User: The surface this nanobody covers lies on a bacterial polymerase beta nucleotidyltransferase domain-containing protein. What does it offer a binder?

Target: MAKMPQRSNVRKISLFGSRLHGDFSDTSDIDLLLELAEPVGYFELVRMQDYFEESLGEKVDLVEPEALSKYFRSQVLAEAEPIYEG

Starting nanobody: QVQLVESGGGLVQAGDSLRLSCAASGRIFGLYAYGWFRQALGKEREFVAVILGIFGDTYYTDSVKGRFTISRDNAKNTVYLQMNSLKPEDTAVYYCARGSTPRIHDYRAAEEYGYWGQGTQVTVSS

Predicted structure:
Amino acid sequence: MAKMPQRSNVRKISLFGSRLHGDFSDTSDIDLLLELAEPVGYFELVRMQDYFEESLGEKVDLVEPEALSKYFRSQVLAEAEPIYEG
Amino acid sequence: QVQLVESGGGLVQAGDSLRLSCAASGRIFGLYAYGWFRQALGKEREFVAVILGIFGDTYYTDSVKGRFTISRDNAKNTVYLQMNSLKPEDTAVYYCARGSTPRIHDYRAAEEYGYWGQGTQVTVSS
């Protein structure tokens, strides 16, 4: 049984975006906000995103808070629905 | 709207195995926790097993550890409970349940689950 890359590094995962507001369509990506204890490189983020897509059977957009626009970051963080907290 | 339909129950002998299935409707199946609960005649409903959403961690009540295995197939939106080495004490109606929200705090508490199936009877004769 394969484990998710960087599992122990994950502090929190939250759902945000169109899914949160009920406008979610069958074709919409699942937007996941990823909070890590320690930063990882791009290749590790891609491997983590691949894990979630395979595990969930859906297209996933995996975003760290630092990648959010400063203008929207506080609102996204306040509105996001937690799905995991380490 | 989420619907849960259990199947696979029946009458078996002690020591036998059964596999229960729970077909779930709805999108984003893999983000939610799914649990199995059971209710024996004259008793309160009790927690049996859970598979948590995003990472799929599993937990079991003590009396079934090592004998029961919960699993899921996200492509089929289906949760399974493999029940091995069945005992007469396992006789009950088995219910599948889904967490009200993607993150639940006490997976043993029935109140955390907002959606329930109709149940499937498992009877284990000695």

Advisor: It is a largely hydrophobic patch with charged edges. The target's helices supply Arg7, Phe52 and Leu56, its strands Ile13, Ile30 and Glu81 through Glu85, and its loops Met4 and Glu58. Every structure and outcome here is a computed view of the interface, not a laboratory measurement.

Numbering is sequential along each chain, with no antibody scheme. Swaps are always in the binder, and each variant is compared with its parent, the best design so far.

User: In a word or two, what does Phe55 to Tyr do to predicted binding?

Advisor: Steep decline. Phe55, in CDR2, nestles among the target's Met4, Arg7, Ile13, Phe52 and Tyr84. With Tyr, the binder has no reliable placement. The only addition is a hydroxyl, which suggests a snug, greasy pocket with little room for a polar tip.

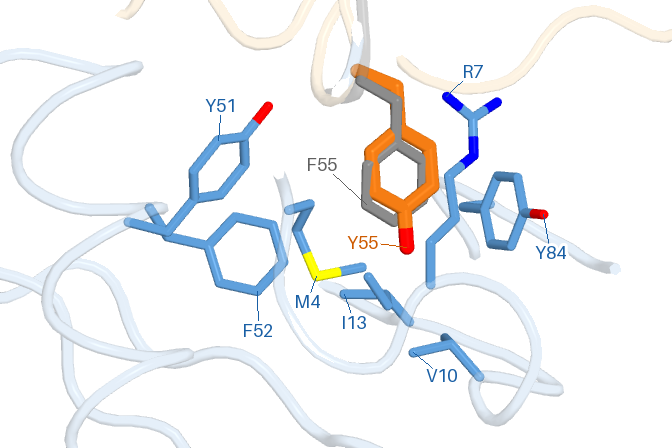
Phe55 to Tyr near the target's Arg7, Ile13 and Tyr84, with the old side chain gray, the new one orange and target residues blue. Dashes in these pictures mark polar contacts in a single prediction; the text counts only contacts that most of the models share.

User: Does Leu31 to Tyr with Phe55 to Asn make a weaker or stronger partner?

Advisor: Much weaker, the prediction suggests. Leu31, in CDR1, rests on the target's Leu56 in the parent, while the variant finds no convincing fit. Small, polar Asn probably fills the Phe55 pocket poorly, though either swap could contribute.

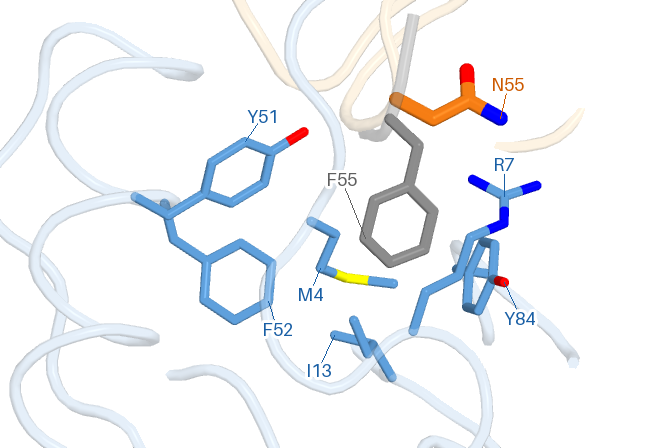
Phe55 to Asn near the target's Ile13, Phe52 and Tyr84.

User: Does Phe55 to Gln with Asp57 to Ser improve recognition of the target?

Advisor: No, predicted recognition worsens sharply. Asp57, also in CDR2, forms a salt bridge with the target's Arg7. Ser lacks that charge and Gln lacks the ring, so two neighboring holds may fail together. No dependable complex emerges.

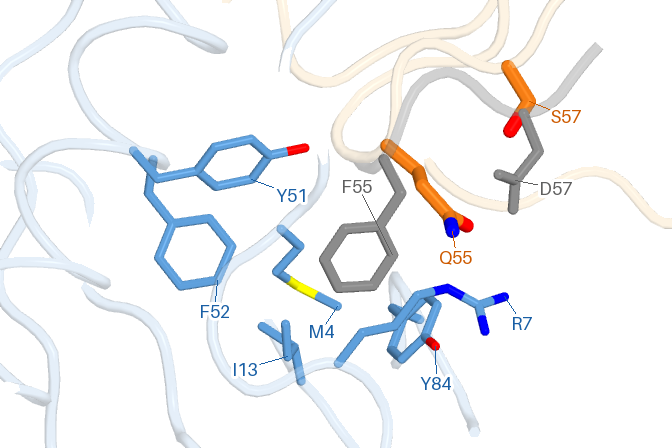
Phe55 to Gln and Asp57 to Ser near the target's Met4, Arg7 and Phe52.

User: After Phe55 to Trp and Asp57 to Tyr, does the binder bind more or less avidly?

Advisor: Far less avidly, as modelled, and its position becomes uncertain. Trp is aromatic but may be too large for the pocket, and Tyr cannot replace the salt bridge to the target's Arg7.

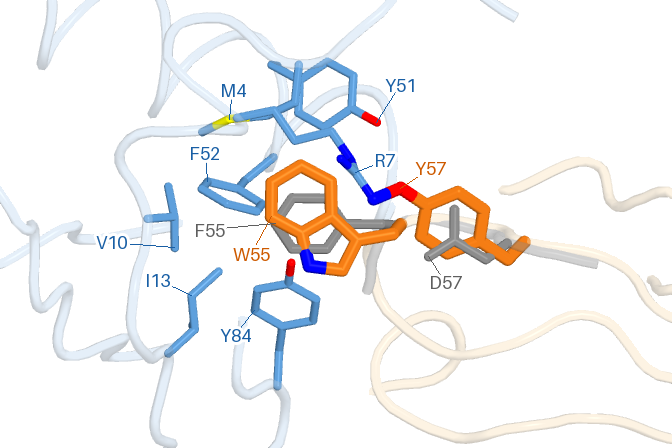
Phe55 to Trp and Asp57 to Tyr near the target's Arg7, Ile13 and Tyr84.

User: What happens to binding with Gly30 to Ile and Leu31 to Met?

Advisor: It is predicted to go down. In the parent's CDR1, Gly30 only grazes the target's Leu56, which Leu31 leans against. The variant has no trustworthy arrangement. Both new side chains are hydrophobic, so shape or crowding may be the trouble.

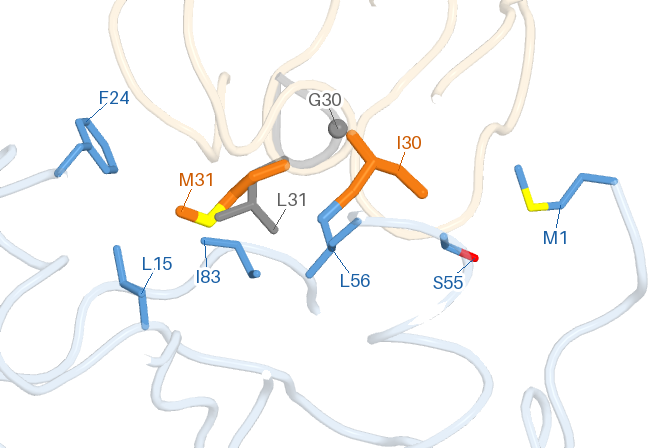
Gly30 to Ile and Leu31 to Met near the target's Ser55, Leu56 and Ile83.

User: What's the likely effect of Arg27 to Ile with Asp57 to Arg?

Advisor: A large predicted loss in binding. Arg27, in CDR1, lies against the target's Phe24, Asp26 and Glu58, hydrogen-bonds to the backbone of Asp26 and Ser28, and forms a salt bridge with Glu58. Ile can make none of those polar bonds, while Arg57 would face the like-charged Arg7 of the target. Either could explain why no clear binding mode remains.

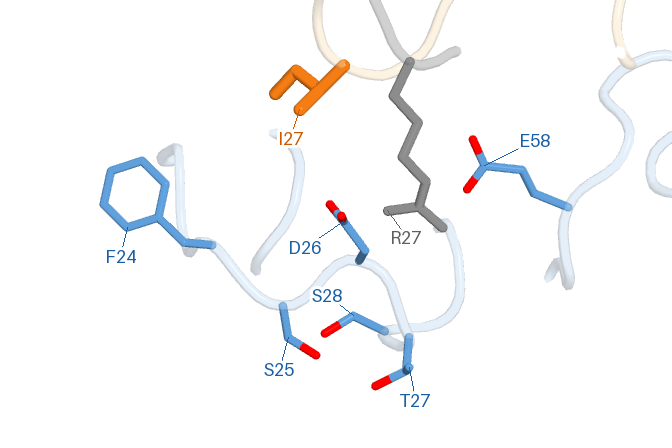
Arg27 to Ile near the target's Phe24, Asp26 and Glu58.

User: Sum up the consequence of Ile54 to Val with Phe55 to Gln.

Advisor: A severe decline in predicted binding. Ile54 sits beside Phe55 in CDR2, touching the target's Ile13, Phe52 and Tyr84. Shortening one and making the other polar plausibly strips away the hydrophobic center of the interface, and the docking becomes unreliable.

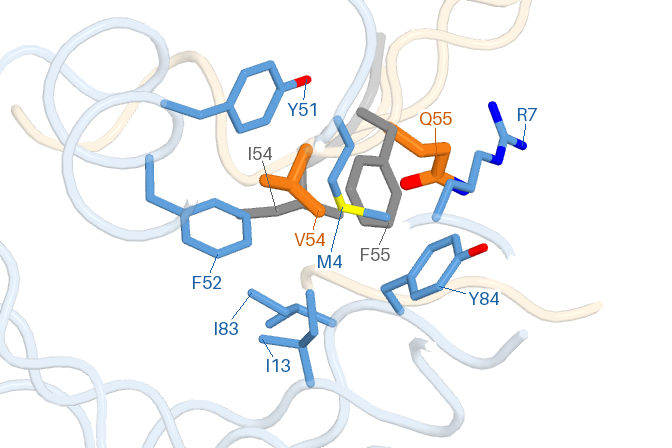
Ile54 to Val and Phe55 to Gln near the target's Ile13, Phe52 and Tyr84.

User: Is the variant with Ile54 to Phe and Asp57 to Ile a weaker or stronger partner?

Advisor: Far weaker, by prediction, with no settled placement even though Phe55 stays. A second ring may crowd the target's Phe52 and Tyr84, and Ile57 has no charge to offer its Arg7. The two effects cannot be separated.

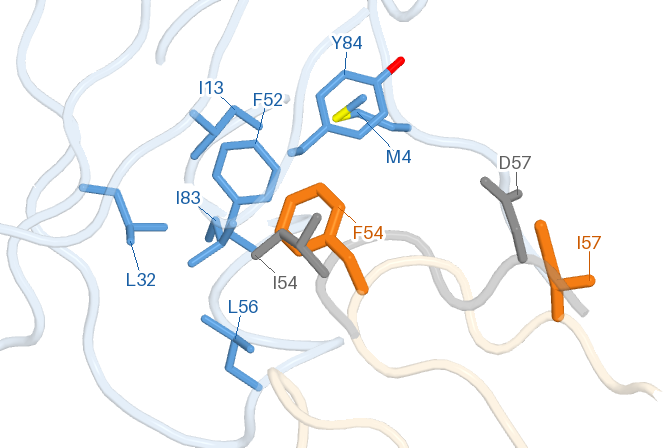
Ile54 to Phe and Asp57 to Ile near the target's Ile13, Phe52 and Tyr84.

User: Does Ile28 to Gly with Ile104 to Val confer better recognition?

Advisor: No; predicted recognition is about the same, so the parent stays. Ile28, in CDR1, contacts the target's Phe24 and Ile30. Gly gives that up but makes a backbone hydrogen bond with the target's Glu58, which may compensate. Position 104, in CDR3, has no lasting contact either way.

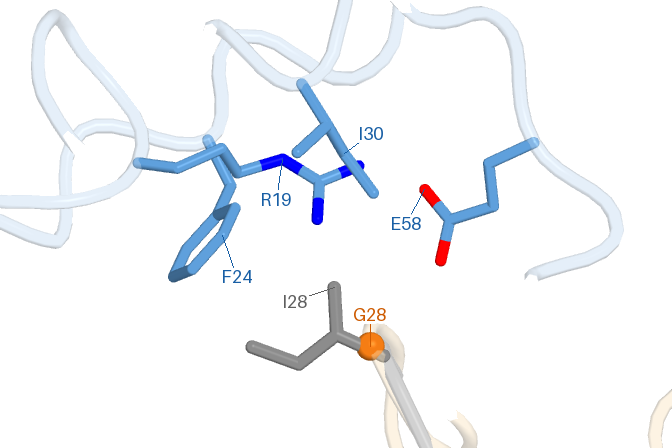
Ile28 to Gly near the target's Phe24, Ile30 and Glu58.

User: After Ile28 to Leu, is binding more or less avid?

Advisor: More avid, the prediction indicates, and this variant becomes the parent. Leu keeps the contact with the target's Ile30 but not Phe24. The binder's Arg27 also loses Phe24, along with its hydrogen bond to the backbone of the target's Asp26. Leu's different branching may sit more comfortably, but the contacts alone do not explain the gain.

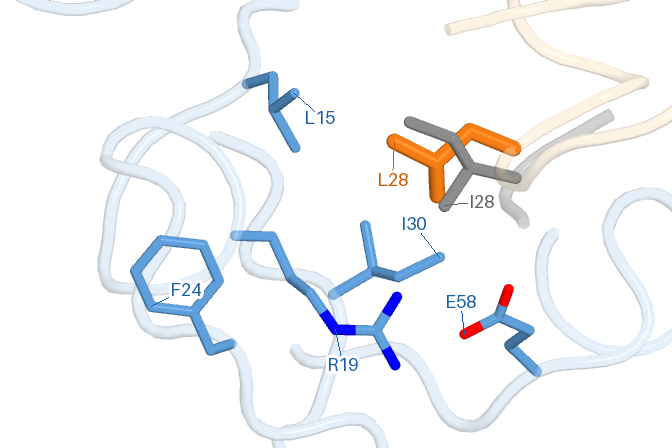
Ile28 to Leu near the target's Phe24, Ile30 and Glu58.

User: What happens to binding when Phe55 to Tyr is made in this parent?

Advisor: It is expected to fall. Phe55 has the same target neighbors as before, and Tyr again leaves the binder without a credible fit. Two parents now point to a pocket that disfavors the hydroxyl.

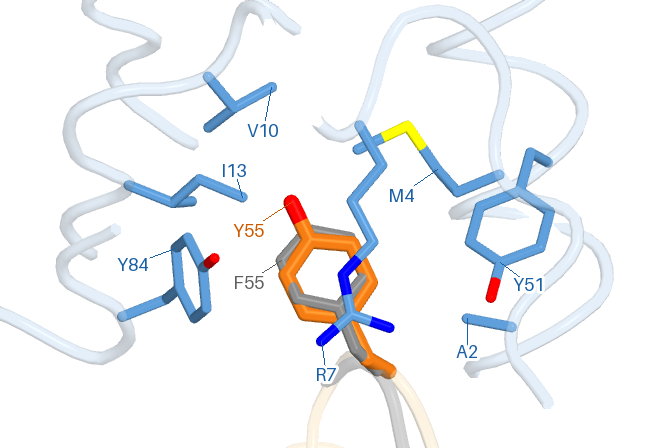
Phe55 to Tyr near the target's Met4, Arg7 and Tyr84.

User: What's the likely effect of Leu31 to Phe with Phe55 to Tyr?

Advisor: A predicted loss in binding, with no well-defined complex. Phe31 puts a bulky ring where Leu meets the target's Leu56. Tyr55 is unfavorable alone, so this shows only that Phe31 does not rescue it.

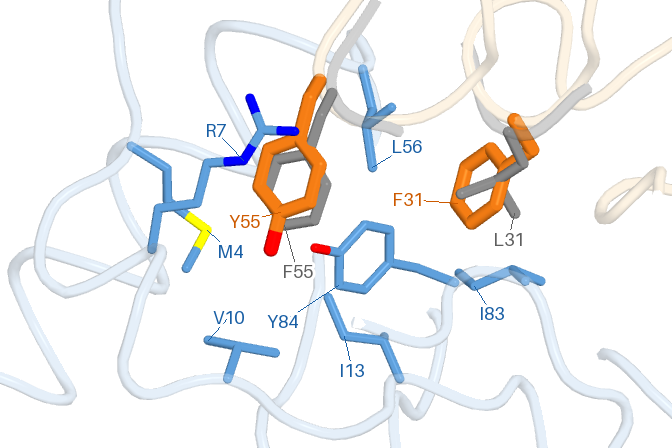
Leu31 to Phe and Phe55 to Tyr near the target's Arg7, Leu56 and Tyr84.

User: What is the predicted binding consequence of Leu28 to Pro?

Advisor: Decline. Pro still touches the target's Ile30, as Leu does, but the binder's framework Asn74 stops packing against the target's Ser55. Proline restricts the backbone, so it may bend CDR1 and shift how the binder sits.

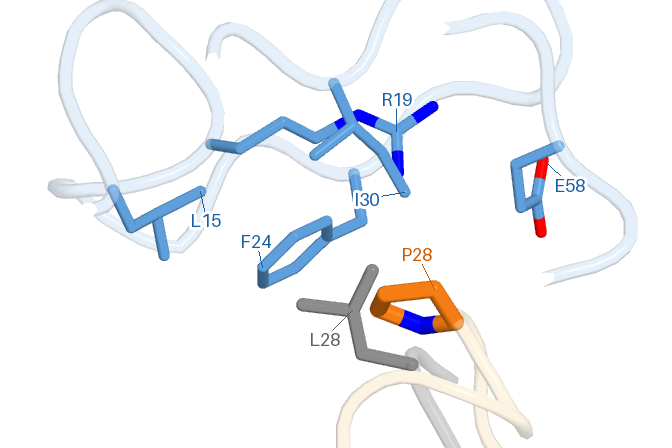
Leu28 to Pro near the target's Phe24, Ile30 and Glu58.

User: Does Ile54 to Met with Phe55 to Pro give a weaker or stronger partner?

Advisor: Weaker, as computed. In this parent, Ile54 meets the target's Phe52, Ile83 and Tyr84, while the variant cannot be placed with confidence. Pro lacks the reach of Phe and may distort CDR2. Met's share is unknown.

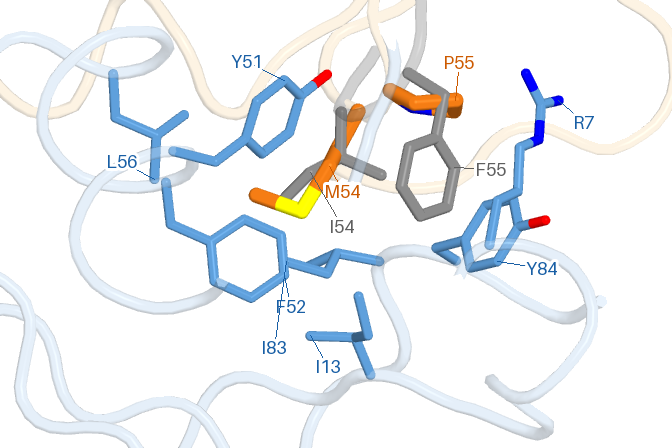
Ile54 to Met and Phe55 to Pro near the target's Phe52, Ile83 and Tyr84.

User: Does Gly30 to Ala with Leu31 to Ile improve recognition?

Advisor: Yes, predicted recognition improves, and both swaps join Leu28 in the parent. Ala30 rests against the target's Leu56, which Gly only brushes, and residue 31 moves from Leu56 to the target's Ile83. The binder's Phe55 also gains a contact with the target's Tyr51.

The pair seems to spread across more hydrophobic surface, with a methyl group fitting where the earlier Ile30 may be too big. Neither swap can be credited alone.

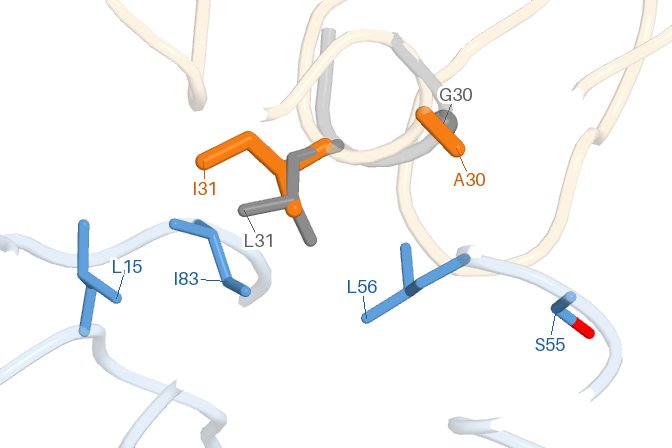
Gly30 to Ala and Leu31 to Ile near the target's Leu56 and Ile83.

User: After Leu52 to Arg and Arg103 to Ile, does the binder bind more or less avidly?

Advisor: More avidly, in the prediction, so both swaps are kept. Arg103, in CDR3, lies along the target's Pro82, Ile83 and Glu85, with a salt bridge to Glu85. Ile gives up the bridge but touches all three and adds the target's Tyr84, which the binder's Ile54 no longer contacts.

A compact hydrophobic side chain may suit this strand better than a long, charged one. Position 52, in CDR2, has no persistent contact before or after, but an indirect contribution remains possible.

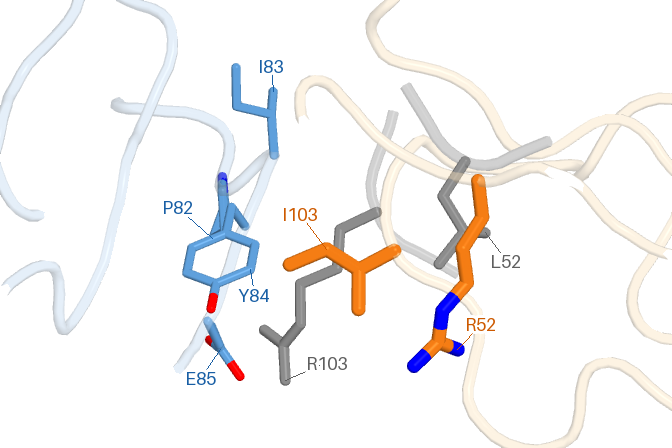
Leu52 to Arg and Arg103 to Ile, with the target's Pro82, Ile83, Tyr84 and Glu85.

User: Which design comes out best overall?

Advisor: That last variant, carrying Leu28, Ala30, Ile31, Arg52 and Ile103. It is predicted to bind far better than the starting nanobody, though the modelled interface is only moderately certain.

Final nanobody: QVQLVESGGGLVQAGDSLRLSCAASGRLFAIYAYGWFRQALGKEREFVAVIRGIFGDTYYTDSVKGRFTISRDNAKNTVYLQMNSLKPEDTAVYYCARGSTPIIHDYRAAEEYGYWGQGTQVTVSS

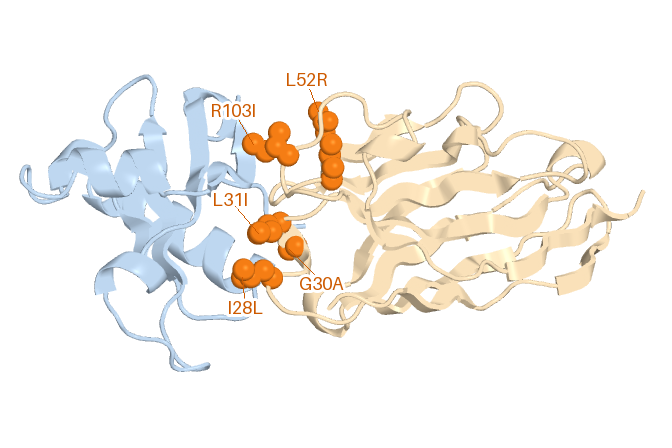
The whole final complex, with the target pale blue, the binder pale orange and side chains that differ from the start as orange spheres.

User: What does this target want from a binder?

Advisor: The predictions favor a closely fitted hydrophobic center. The binder's Phe55 occupies the pocket formed by the target's Met4, Arg7, Ile13, Tyr51, Phe52 and Tyr84, with Ile54 alongside on the target's Phe52 and Leu56. Every variant replacing Phe55 fares worse, although only Tyr is tried alone.

Around that center, they favor modest aliphatic side chains: Leu28 against the target's Ile30, Ala30 paired with Ile31 near its Leu56 and Ile83, and Pro102 and Ile103 along its Glu81 to Glu85 strand.

At the edges, the best design keeps salt bridges from Arg27 to the target's Glu58 and from Asp57 to its Arg7, plus a hydrogen bond from Asn74 to its Ser55 backbone. The bridge to the target's Glu85 appears dispensable.

The predictions argue against polar or larger replacements for Phe55 and against Pro at 28. More tentatively, since these changes come only in pairs, they disfavor bulk at 30, rings at 31 or 54, and losing the charge of Arg27 or Asp57.